# A nanobody against a bacterial Cache fusion domain

A positively charged lysine sits on a loop at the binding site of this target, a bacterial Cache 3/Cache 2 fusion domain-containing protein. Every structure and outcome here comes from prediction, and none has been measured.

Target sequence: MAALKAKTAKLGAPRIEGTEAVAGKDVPALYFGTTKMNNNFDLVDEVVKENGGTATLFVKAGDEYVRVATNVKKADGSRAIGTILDPNGPAIAMIRKGDAYYGDATILDKPYVTGYDPIRDASGGVIGIYYVGYLKG

Starting nanobody: QVQLVESGGGLVQPGGSLRLSCAASGFTLRYSDMYWVRQAPGKGPEWLSHMISLSGSTKYTDSVKGRFTISRDNAKNTLYLQMNSLKPDDTAVYYCVADRFDDGGFAYWGQGTQVTVSS

Numbering runs sequentially along each chain, without an antibody scheme. That lysine is the target's Lys74. Each design mutates the running best, initially the starting nanobody, and is compared with it.

## CDR3 and the target's strands

What follows from p.Arg100Leu with p.Asp103Tyr? Binder Arg100 has no steady contact, and Asp103 lies against target Ile107. The pair is predicted to be advantageous and becomes the running best. Leu100 also lacks a steady partner, but Tyr103 spreads over target Ala105, Ile107, Tyr112 and Thr114. Binder Asp102 gains a hydrogen bond to target Tyr116 and no longer sits near the like charge of Asp86, while the binder's Gly104 backbone bonds to target Tyr112. A ring probably suits this largely nonpolar patch better than a carboxylate, though either mutation may contribute.

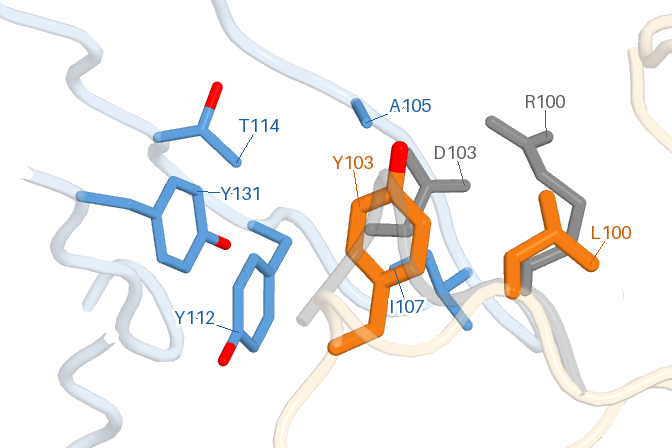
The p.Asp103Tyr and p.Arg100Leu mutations near target Ile107 and Tyr112, with old side chains gray, new ones orange and target residues blue. In every panel, a dashed line is a polar contact in that particular model; only those that persist from model to model count as bonds in the text.

## Around the target's Lys74 and Pro87 loops

How does p.Tyr31Leu fare alongside p.Asp33Arg? Binder Tyr31 rests on target Ile84, Asp86 and Pro87, and Asp33 packs against Lys74 in a salt bridge. This design is predicted to be severely damaging. No reliable binding arrangement emerges. Arginine would face a like charge, and leucine lacks the flat ring that suits a proline surface.

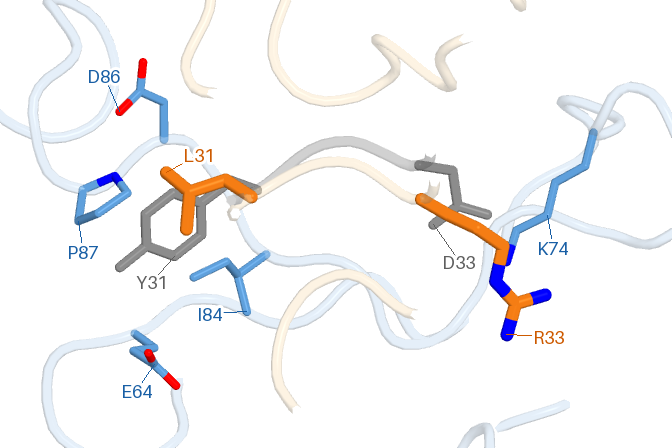
The p.Tyr31Leu and p.Asp33Arg mutations with target Lys74, Ile84, Asp86 and Pro87.

What about p.Tyr31Asn with p.Ser53Asp? Binder Tyr31 covers the Ile84 to Pro87 stretch of the target, while Ser53 only grazes Thr83. The prediction is again strongly damaging, and the nanobody cannot be placed with confidence. Losing the ring is a plausible cause, but the added charge may also matter.

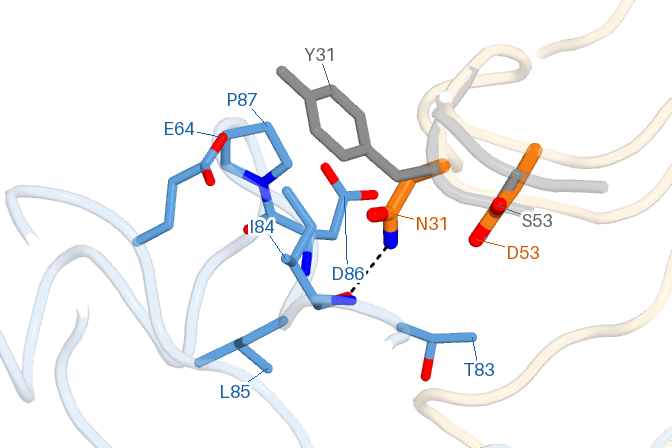
The p.Tyr31Asn and p.Ser53Asp mutations beside target Thr83, Ile84 and Pro87.

Where do p.Asp33Ser and p.Asp102Pro lead? Binder Asp33 pairs with target Lys74. Binder Asp102 forms a salt bridge with target Arg67, hydrogen-bonds to Tyr116, and meets Tyr131 through packing and a backbone hydrogen bond. Together the mutations are predicted to be highly damaging, leaving the complex uncertain. Both remove charge partners, and proline also constrains the backbone, so the cause cannot be separated.

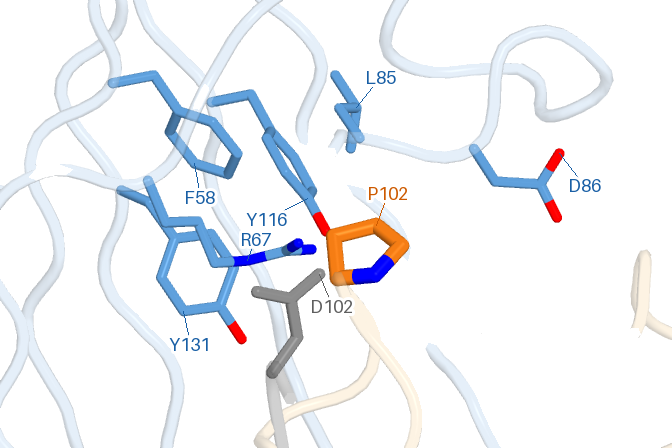
The p.Asp102Pro mutation, laid onto the earlier pose, near target Arg67, Tyr116 and Tyr131.

What do p.Phe27His and p.Asp33Asn do? Binder Phe27 brushes target Asp86, and Asp33 holds the salt bridge to Lys74. A heavily damaging effect is predicted, with no dependable pose. Asparagine keeps aspartate's shape without its charge, which suggests the charge matters, although histidine could also unsettle CDR1.

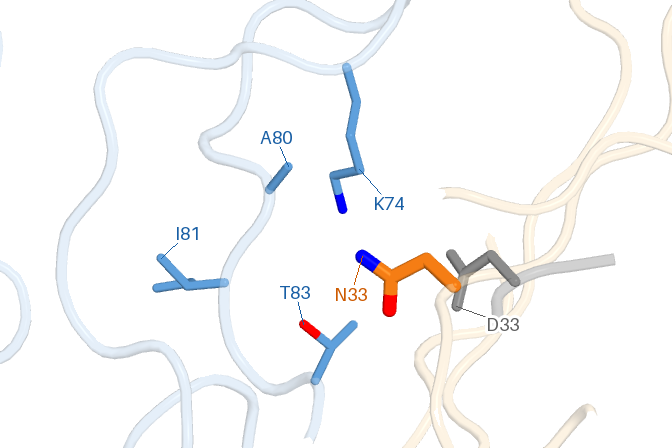
The p.Asp33Asn mutation near target Lys74, Ala80 and Thr83.

## The CDR3 flank and CDR2

What is the effect of p.Gly105Leu with p.Tyr108Gly? Binder Gly105 lightly touches target Val72 and Lys73, and binder Tyr108 skims target Ile107 and Leu108. The combination is predicted to be very damaging. Its position on the target is unresolved, which such light contacts hardly explain. Moving a glycine may change the shapes CDR3 can adopt.

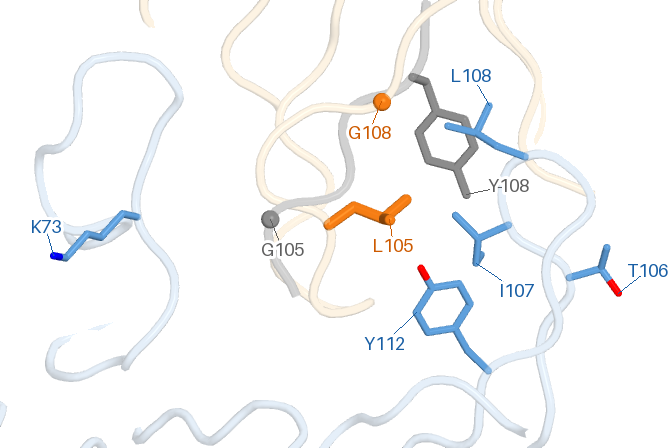
The p.Gly105Leu and p.Tyr108Gly mutations near target Lys73, Ile107 and Leu108.

How do p.Leu54Asp and p.Ala107Pro compare? Binder Leu54 leans on target Ile84, and Ala107 has no lasting contact. These mutations are predicted to be advantageous, and both join the running best. Asp54 still packs on target Ile84, Pro107 has no steady partner, and binder Tyr31 loses its packing on target Asp86. The contacts do not explain the gain, though proline might stiffen CDR3.

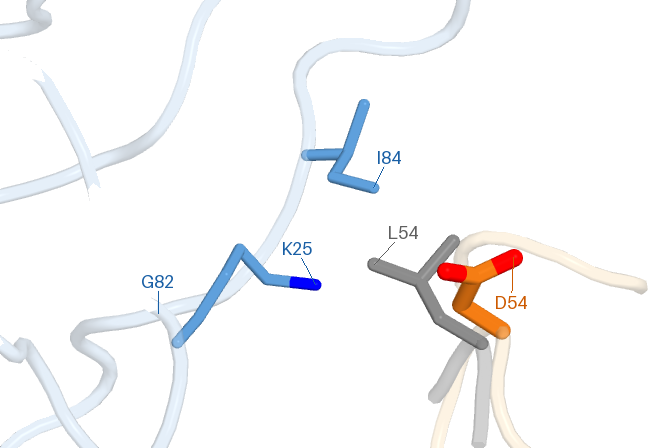
The p.Leu54Asp mutation with target Lys25, Gly82 and Ile84.

## Across CDR1 and CDR3

What happens when p.Tyr31Leu accompanies p.Gly104Lys? Binder Tyr31 now covers target Ile84 and Pro87, and the Gly104 backbone hydrogen-bonds to target Tyr112. The result is predicted to be severely damaging, and no trustworthy complex forms. Ring loss is again a suspect, but a long, charged lysine may also fit poorly in this turn.

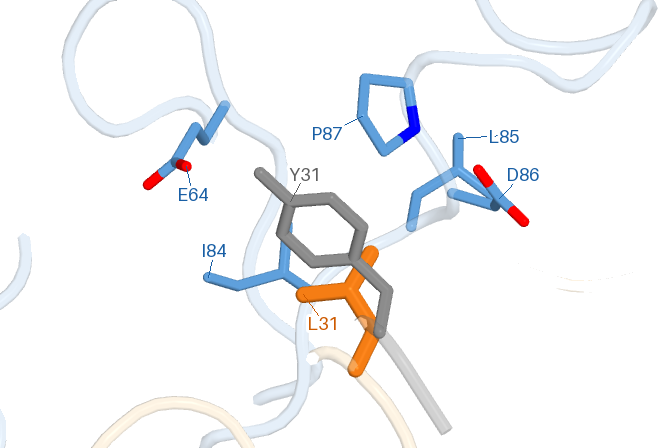
The p.Tyr31Leu mutation beside target Ile84, Asp86 and Pro87.

What comes of p.Tyr35Gly with p.Phe101Leu? Binder Tyr35 packs against target Ala75, while Phe101 nestles among Arg67, Lys74, Ala80 and Thr83. Replacing both is predicted to be strongly damaging, with the docking left in doubt. Glycine removes one packing surface, and leucine probably fills the other site less well than a ring lying against long basic side chains.

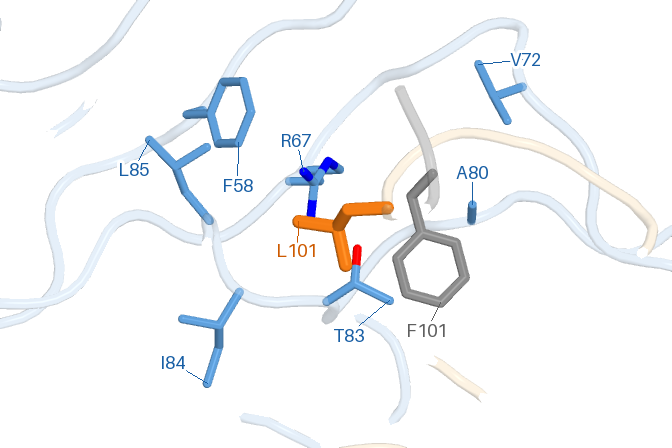
The p.Phe101Leu mutation, laid onto the earlier pose, among target Arg67, Ala80 and Thr83.

And p.Arg30Ser with p.Gly104Pro? Binder Arg30 makes no steady contact, and Gly104 has its backbone bond to target Tyr112. This pair is predicted to be advantageous and is carried forward in the running best. The pose shifts. Ser30 stays free, and Pro104 grazes target Gly53, Thr54 and Val72. Binder Asp102 trades its side-chain bonds to target Arg67 and Tyr116 for backbone hydrogen bonds to Thr54 and Tyr112. Binder Tyr103 reaches target Leu135, while Asp54 leaves target Ile84. Proline may fix a favorable turn, although its effect is not isolated.

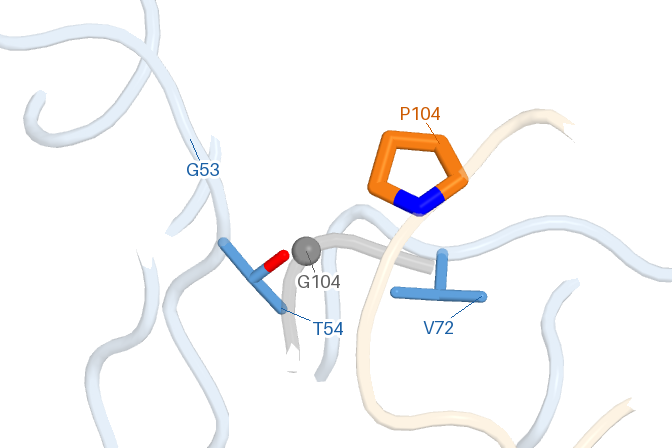
The p.Gly104Pro mutation near target Gly53, Thr54 and Val72, with the old binder laid onto the new pose.

## Around the target's Tyr112 and Ala75

How does the complex respond to p.Phe27Leu with p.Tyr103Gln? Binder Phe27 just reaches target Asp86, and Tyr103 packs on Tyr112 and Leu135. The mutations are predicted to be highly damaging. In a shifted pose, Leu27 keeps the faint contact, and Gln103 meets target Ile107 and Tyr112 but misses Leu135. Binder Tyr35 loses target Ala75, binder Pro107 loses target Ile107, and binder Asp102 loses its backbone bond to target Tyr112. Glutamine probably offers too little nonpolar surface.

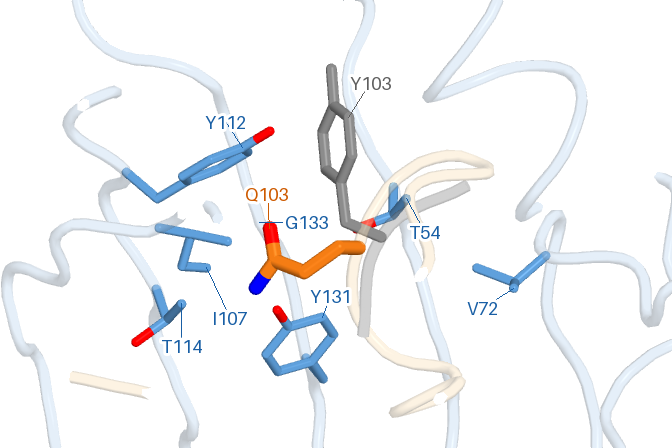
The p.Tyr103Gln mutation near target Ile107, Tyr112 and Thr114.

What of p.Asp33Gly with p.Leu100Arg? In this running best, binder Asp33 only brushes target Lys74, and Leu100 brushes Arg67. The design is predicted to be damaging. The pose moves, with Gly33 out of steady contact and Arg100 grazing target Val72. Binder Trp47, Asp54 and Asp99 gain packing on target Ala75, Ile84 and Lys74, respectively. However, binder Asp102 loses its backbone bonds to target Thr54 and Tyr112, and Tyr103 leaves target Leu135. Removing an acid and adding a base may be unfavorable beside the target's Arg67 and Lys74.

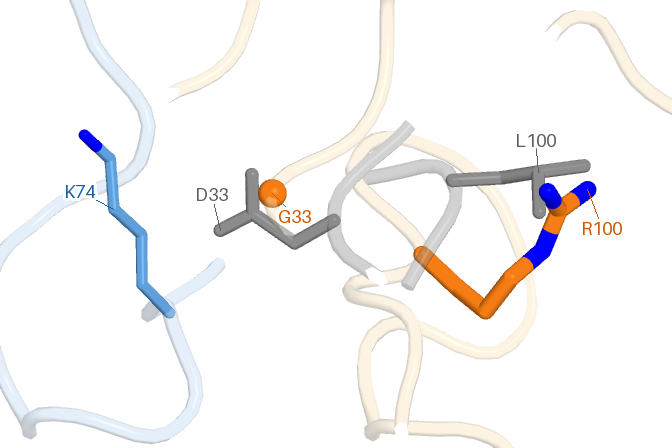
The p.Leu100Arg and p.Asp33Gly mutations with target Lys74.

How do p.Tyr103Arg and p.Phe106Met perform? Binder Tyr103 sits on target Tyr112 and Leu135, and Phe106 on Ala75. Their replacement is predicted to be damaging. Arg103 packs on target Ile107 and Tyr112 without reaching Leu135, and Met106 merely skims target Ile107. The binder's Asp102 backbone bond to target Tyr112 and its Pro107 packing on target Ile107 both disappear. Arginine's chain may only partly substitute for a ring.

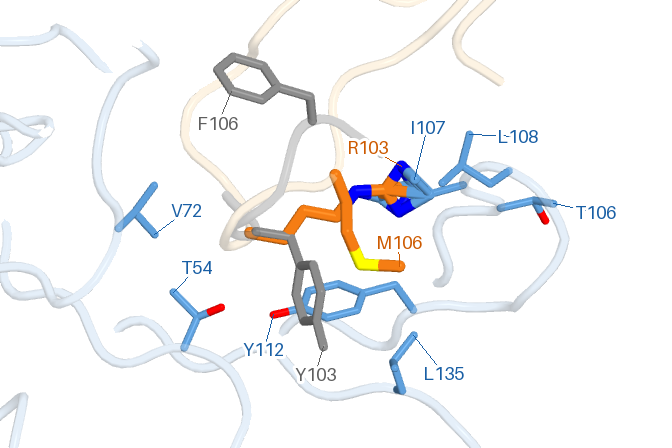
The p.Tyr103Arg and p.Phe106Met mutations near target Ile107, Tyr112 and Leu135.

What results from p.Ile52Glu with p.Phe106Ala? Binder Ile52 has no steady partner, and Phe106 rests on target Ala75. The pair is predicted to be advantageous, making this the running best. Neither new residue holds a steady contact, so the contacts leave the gain unexplained. The ring at binder position 106 appears dispensable, at least alongside Glu52.

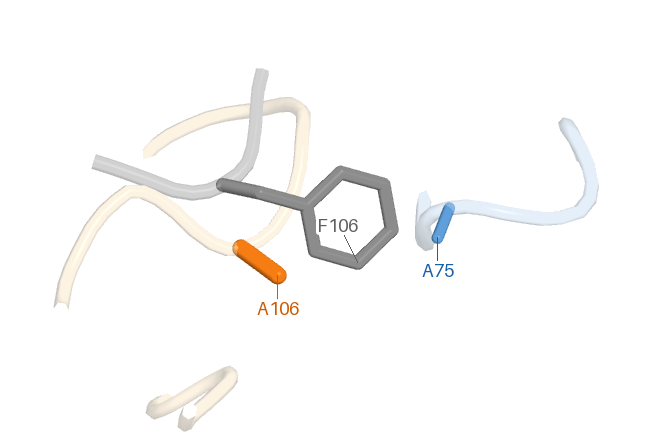
The p.Phe106Ala mutation beside target Ala75.

What do p.Tyr103Asp and p.Pro107Ala bring? Binder Tyr103 now spans target Ile107, Leu108, Tyr112 and Leu135, while binder Pro107 packs on target Ile107 and Leu108. Restoring these starting residues is predicted to be severely damaging. Asp103 packs on target Ile107 and hydrogen-bonds to Tyr112, and Ala107 only grazes target Leu108. Binder Ala106 gains packing on that leucine, but Asp102 loses its backbone bond to target Tyr112. The new contacts apparently cannot replace the nonpolar cover of the two rings.

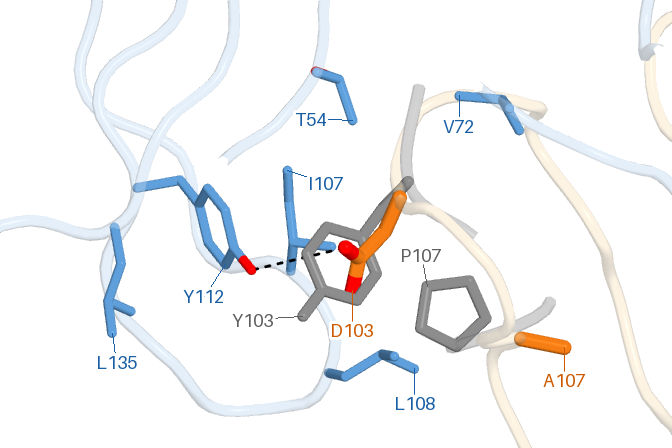
The p.Tyr103Asp and p.Pro107Ala mutations near target Ile107, Leu108, Tyr112 and Leu135.

## The whole interface

The best design overall carries p.Arg30Ser, p.Ile52Glu, p.Leu54Asp, p.Arg100Leu, p.Asp103Tyr, p.Gly104Pro, p.Phe106Ala and p.Ala107Pro. It is predicted to be highly advantageous relative to the start, with a confidently modelled interface.

Final nanobody: QVQLVESGGGLVQPGGSLRLSCAASGFTLSYSDMYWVRQAPGKGPEWLSHMESDSGSTKYTDSVKGRFTISRDNAKNTLYLQMNSLKPDDTAVYYCVADLFDYPGAPYWGQGTQVTVSS

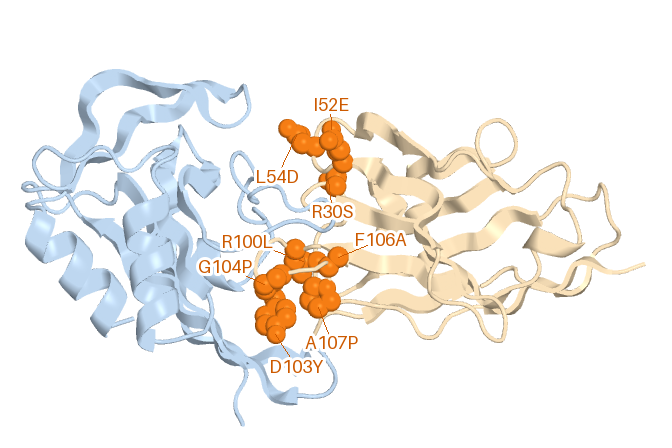
The final complex, with the target pale blue, the binder pale orange and side chains that differ from the start as orange spheres.

The mutations all come in pairs, so preferences at single positions remain inferences. In CDR1, the predictions favor an aromatic residue at binder position 31 over target Ile84 and Pro87, an acid at 33 opposite Lys74, and tyrosine at 35 against Ala75. Binder Thr28, never varied, hydrogen-bonds to target Asp86 and Asn88.

In CDR3, they favor phenylalanine at 101 among target Arg67, Lys74, Ala80 and Thr83, and tyrosine at 103 across target Ile107, Leu108, Tyr112 and Leu135. Prolines suit binder position 104, against target Thr54, and 107, which joins binder Tyr108 on target Ile107. The loop's backbone matters too: binder Leu100 bonds to target Arg67, Asp102 to Tyr112 and Tyr131, and Gly105 to Lys73.

The predictions argue against losing the rings at binder positions 31, 35 and 101, neutralizing or reversing the charge at 33, and placing glutamine or a charged residue at 103. They also disfavor designs with proline at 102, lysine at 104, or leucine at 105 combined with glycine at 108.